A loop glutamate, flanked by threonines and within reach of the binder's basic side chains, is the most distinctive residue of this site on a GAF domain-containing protein from a Marinimicrobia bacterium. The binder is a helical minibinder of 64 residues. All structures and outcomes here are computed from predicted complexes, not measured.

Target sequence: MNAKAERYQKVMTTLDALIGTKEGKYEVDDIGKMALISWALKHHFPEFIFVGFYIASRTKILTIGPYQGDVMACGTIPFGKGVCGVAAETGETVIVEDVDQFPGYISCDSETKSEIVVPVMRDGEVTALLDVDCGQKNSFDATDENGLQETVKRFLKV

Starting binder: MEALERLKRIYDEFDEDVVELAAEALKALRAEKDNRAYKVYRVIFKQAAIDEEIAERIDRLLEQ

The binder's third helix supplies most of the starting interface, running from the target's Glu92 past Val86 to the loops bearing Pro103 and Gly80. Each candidate is made from, and compared with, the best design so far, called the incumbent. All mutations are in the binder.

Glu2Ser alters a residue near the binder's N-terminus that has no lasting target contact. The candidate is a poorer predicted binder and cannot be placed confidently on the target. The contacts do not explain why.

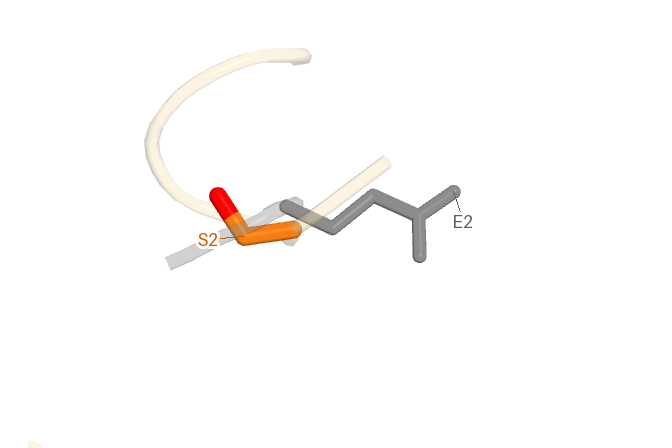
Glu2Ser laid onto the earlier design's pose, with the old side chain gray and the new one orange; target residues, blue in these close-ups, are too distant to appear. Dashes in these pictures mark polar contacts in a single prediction; the text goes by what most predictions agree on, which may be fewer bonds.

Tyr41Phe removes the hydroxyl from a third-helix ring that rests against the target's Pro103. A poorer predicted binder results, with an uncertain pose. The hydroxyl may suit a partly exposed position, although it has no identified hydrogen bond to the target.

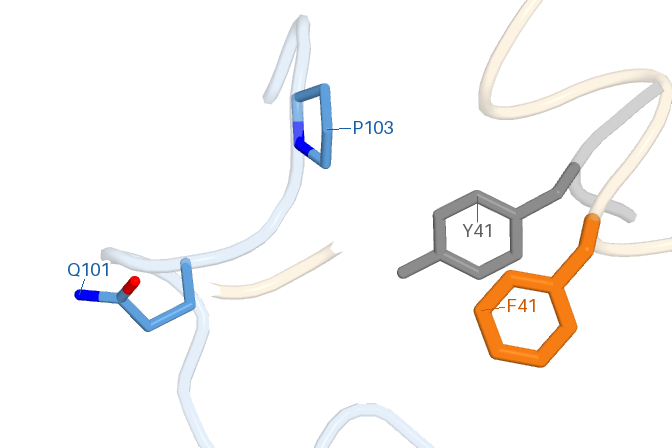
Tyr41Phe beside target Gln101 and Pro103.

Arg36Tyr replaces a third-helix arginine that forms salt bridges with the target's Glu92 and Glu145 and a hydrogen bond to the Thr93 backbone. This is a far poorer predicted binder, and no reliable complex emerges. A neutral ring probably cannot satisfy the acidic patch.

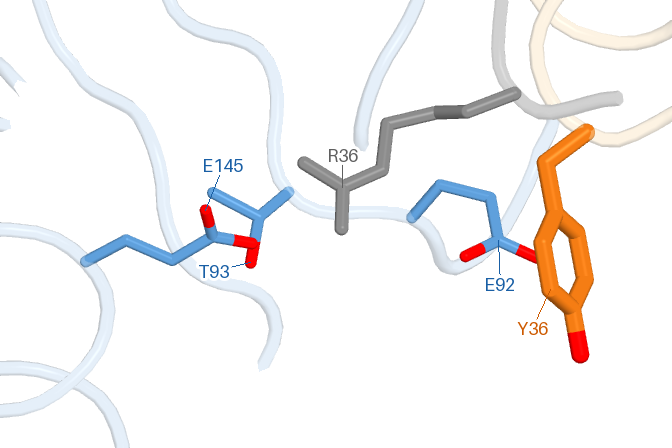
Arg36Tyr with target Glu92, Thr93 and Glu145.

Lys39Arg changes the neighbouring basic residue, which lies against target Glu92 and pairs with its charge. The candidate is a poorer predicted binder, with its position left uncertain. Since the charge is preserved, the bulkier guanidinium group may be the difficulty.

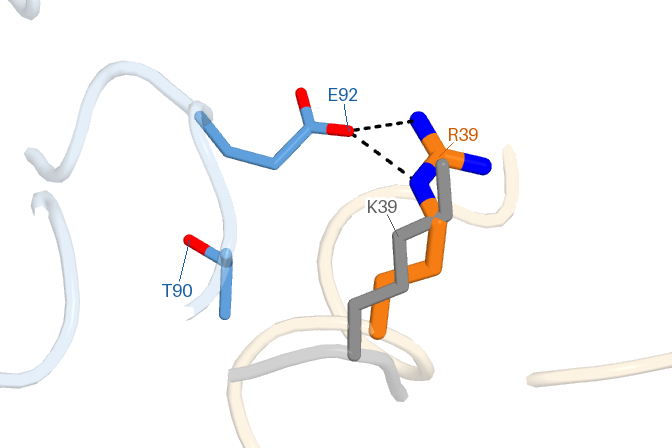
Lys39Arg near target Thr90 and Glu92.

Arg9Glu reverses a charge in the first helix, at a position with no persistent target contact. It yields a better predicted binder, which becomes the incumbent. The glutamate also stays clear of the target, so any benefit is presumably indirect, perhaps through the binder's own charge balance.

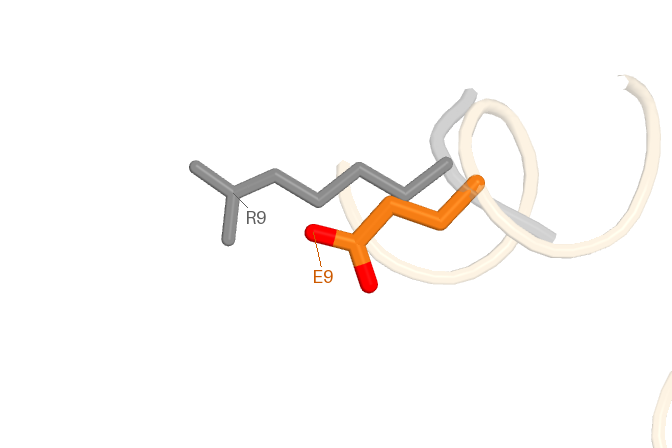
Arg9Glu, with no target residue close enough to draw.

Lys8Ile affects a first-helix lysine that only grazes the target's Gln101 and Pro103. The result is a poorer predicted binder. Isoleucine does settle against Pro103, but that nonpolar contact apparently fails to compensate for losing a flexible, charged side chain.

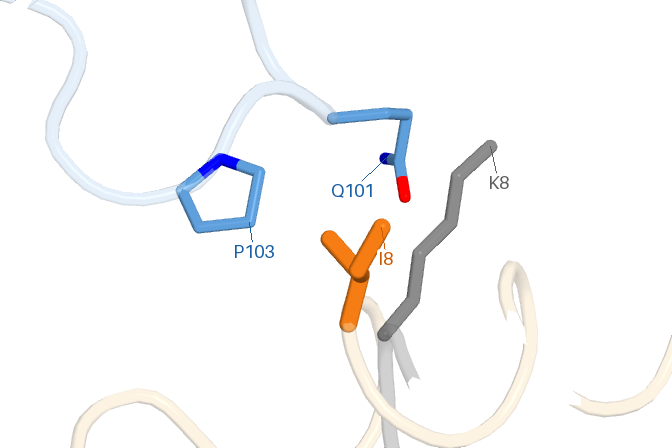
Lys8Ile beside target Gln101 and Pro103.

Arg36Lys shortens the side chain that, in the incumbent, bridges target Glu92 and Glu145. This too is a poorer predicted binder. Lysine still touches Glu92, pairs with Glu145 and hydrogen-bonds to the Thr93 backbone, but the Glu92 salt bridge disappears. Arginine's broad charged group seems better able to engage both glutamates.

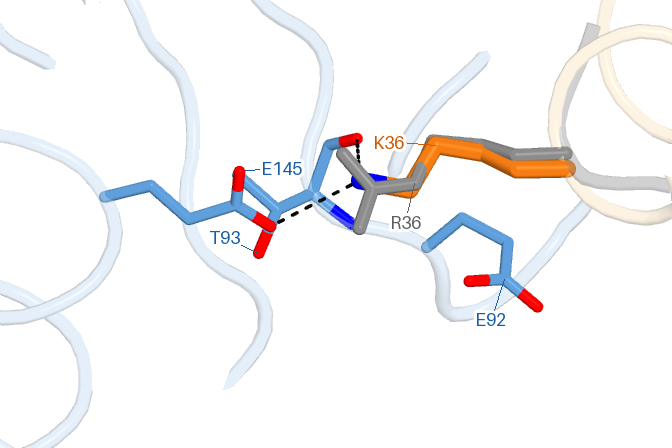
Arg36Lys with target Glu92, Thr93 and Glu145.

Ile44Met substitutes a third-helix residue seated against the target's Phe102 and Pro103. The candidate is a far poorer predicted binder and lacks a dependable pose. Methionine is also hydrophobic, so its greater length and flexibility likely fit this surface less well than a compact, branched side chain.

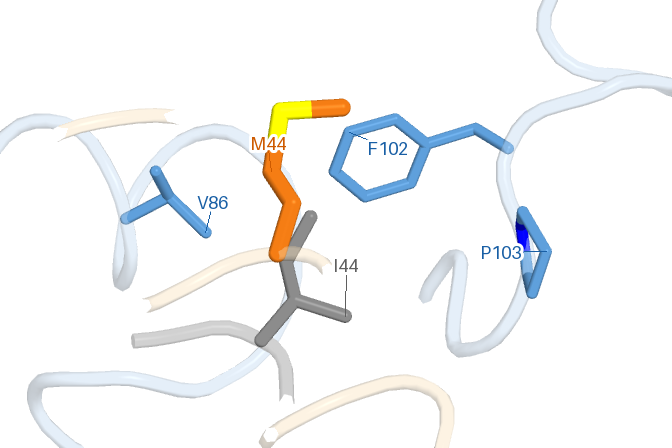
Ile44Met among target Val86, Phe102 and Pro103.

Lys8Gln puts a neutral polar residue in place of the lysine that brushes target Gln101 and Pro103. A far poorer predicted binder follows, with no trustworthy placement. Together with the isoleucine result, this suggests that positive charge matters here, although no salt bridge to the target accounts for it.

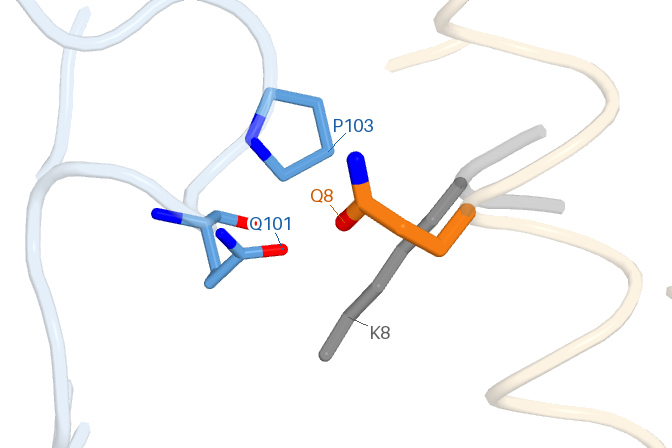
Lys8Gln beside target Gln101 and Pro103.

Val40Leu enlarges the third-helix residue that meets the target's Val86. It gives a far poorer predicted binder whose binding mode is unresolved. The space may be too tight for leucine, which would then hold the helix away from the target.

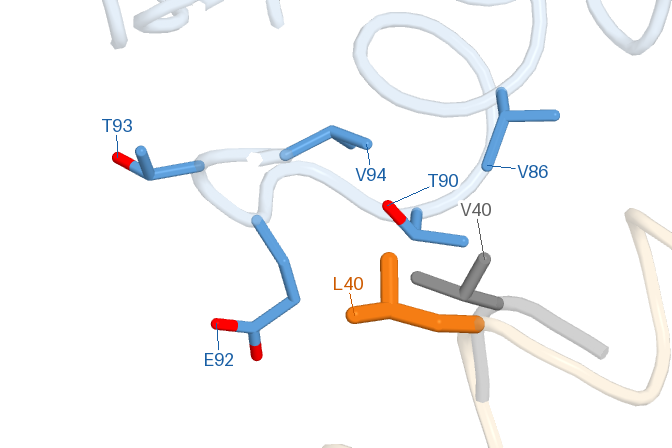
Val40Leu with target Val86, Thr90, Glu92, Thr93 and Val94.

Gln47Leu makes a third-helix residue that lies against target Gly80 nonpolar. This candidate is also a far poorer predicted binder, without a credible pose. Leucine is bulky and offers no side-chain hydrogen bond, probably a poor match for exposed loop backbone.

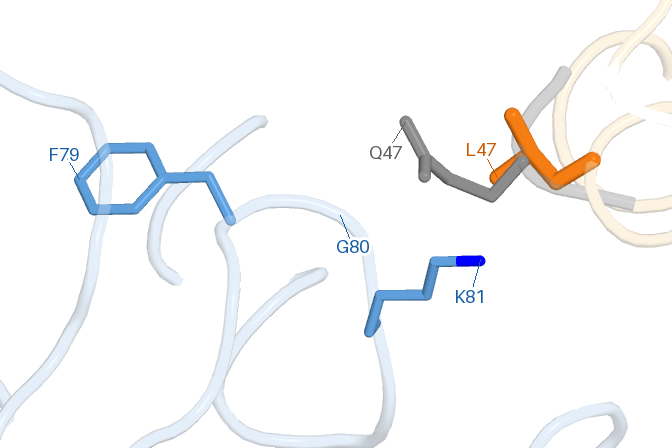
Gln47Leu laid onto the earlier design's pose, near target Phe79, Gly80 and Lys81.

Gln47Ser shortens the same glutamine next to target Gly80. The candidate is a better predicted binder and takes over as incumbent. Serine hydrogen-bonds to the Gly80 backbone and lies against Lys81, with which its own backbone forms a hydrogen bond. A small polar residue appears to let the helix approach the loop closely.

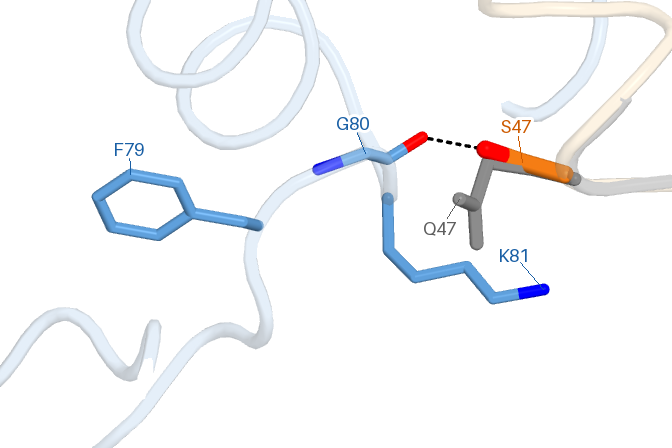
Gln47Ser near target Phe79, Gly80 and Lys81.

Ala22Val adds bulk in the second helix, where alanine has no steady contact with the target. A better predicted binder results, and the mutation is carried forward. Valine makes no lasting contact either, so improved packing within the binder is a possible but untested explanation.

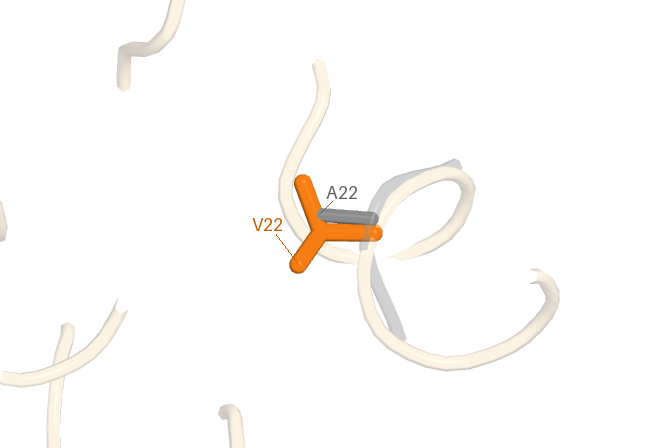
Ala22Val, with no target residue close enough to draw.

Tyr11Leu and Ile44Ala are made together. The first-helix tyrosine covers the target's Pro103 and Gly104, while the isoleucine touches Phe102 and Pro103. The combination is a poorer predicted binder. Leu11 contacts Gln101 instead, and Ala44 keeps the isoleucine's partners. Elsewhere, binder Lys8 gains contact with Gln101 and Val40 with Val94 and Phe102, while Ser47 no longer rests against Gly80 and Lys81. The smaller side chains may let the binder shift, but neither mutation can be blamed individually.

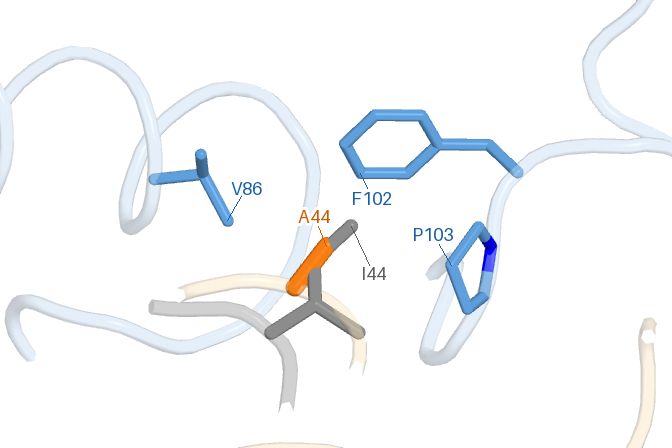
Ile44Ala among target Val86, Phe102 and Pro103.

Val40Ser places a small hydroxyl side chain where valine meets target Val86. It produces a far poorer predicted binder that cannot be positioned with confidence. Given the leucine result, the position seems to require both valine's size and its nonpolar character.

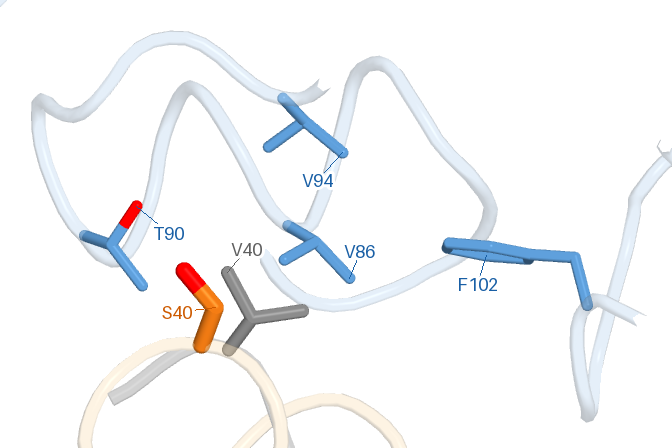
Val40Ser with target Val86, Thr90, Val94 and Phe102.

Lys8Arg exchanges a lysine that now rests on target Pro103 for another basic residue. As a predicted binder the candidate is essentially unchanged, and the incumbent stays. Arginine keeps the Pro103 contact. Its tolerance, unlike that of isoleucine or glutamine, supports a preference for a long, positively charged side chain.

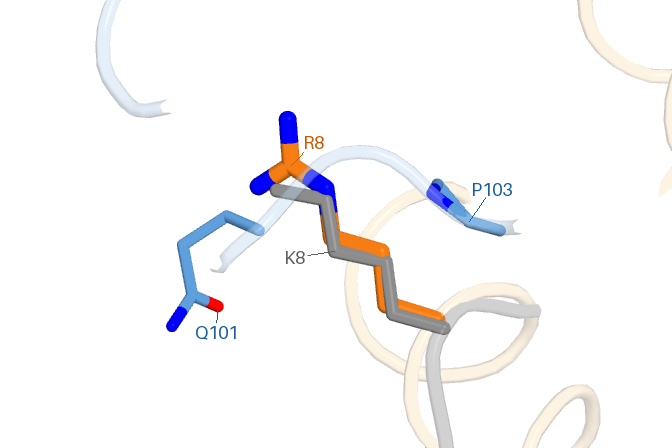
Lys8Arg beside target Gln101 and Pro103.

Glu2Ser and Ile10Leu together alter the N-terminal loop and first helix, at positions without sustained target contact. The pair gives a better predicted binder and becomes the incumbent. Neither new residue engages the target, so the contacts leave the gain unexplained. Glu2Ser alone was unfavourable in the starting design, but the background has since changed, and credit cannot be assigned to either mutation.

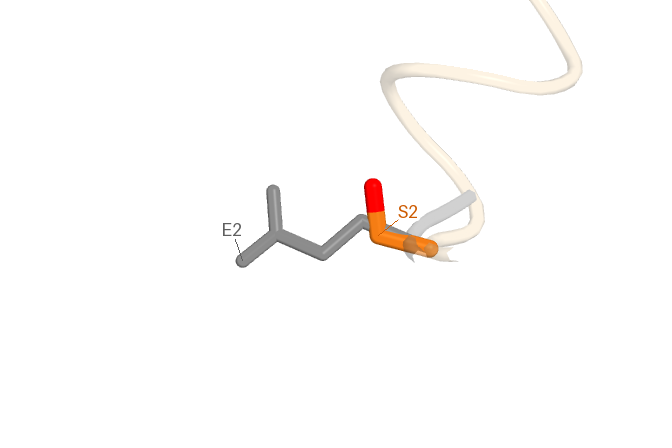
Glu2Ser, with no target residue close enough to draw.

This incumbent is the best design overall, carrying Glu2Ser, Arg9Glu, Ile10Leu, Ala22Val and Gln47Ser. It is a far better predicted binder than the starting design, and its interface is modelled with confidence. Of the mutated residues, only Ser47 is in steady contact with the target.

Final binder: MSALERLKELYDEFDEDVVELVAEALKALRAEKDNRAYKVYRVIFKSAAIDEEIAERIDRLLEQ

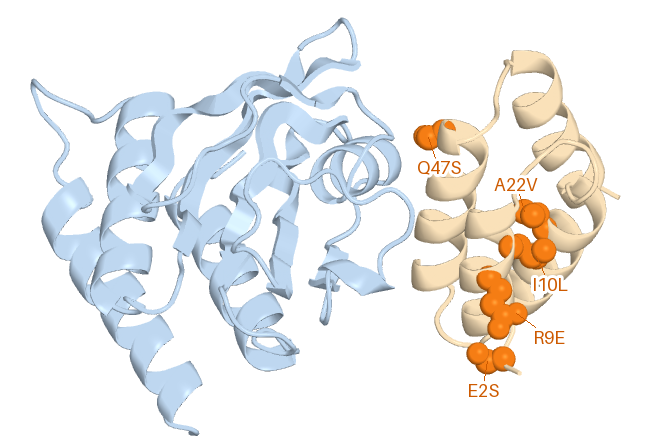
The whole final complex, with the target pale blue, the binder pale orange and side chains that differ from the start shown as orange spheres.

Against this target, the predictions favor a helix that joins a basic patch, a closely fitted nonpolar centre and a small polar residue. Binder Arg36 spans the target's Glu92 and Glu145 and reaches the Thr93 backbone, while Lys39 also pairs with Glu92. Branched side chains fill the centre, with Val40 on target Val86, Ile44 on Phe102 and Pro103, and the untested Val43 on Val86, Glu89 and Thr90. Around target Pro103, the favored designs keep tyrosines at binder positions 11 and 41 and lysine or arginine at position 8. Serine at position 47 suits the target's Gly80–Lys81 loop.

The predictions disfavor neutral residues at binder positions 8 and 36, longer side chains at 40 and 44, a polar residue at 40, leucine at 47, and shrinking 11 and 44 together. Even conservative exchanges at 36, 39 and 41 give poorer predicted binders. Positions away from the interface can improve predicted binding, although the contacts offer no rule for choosing them.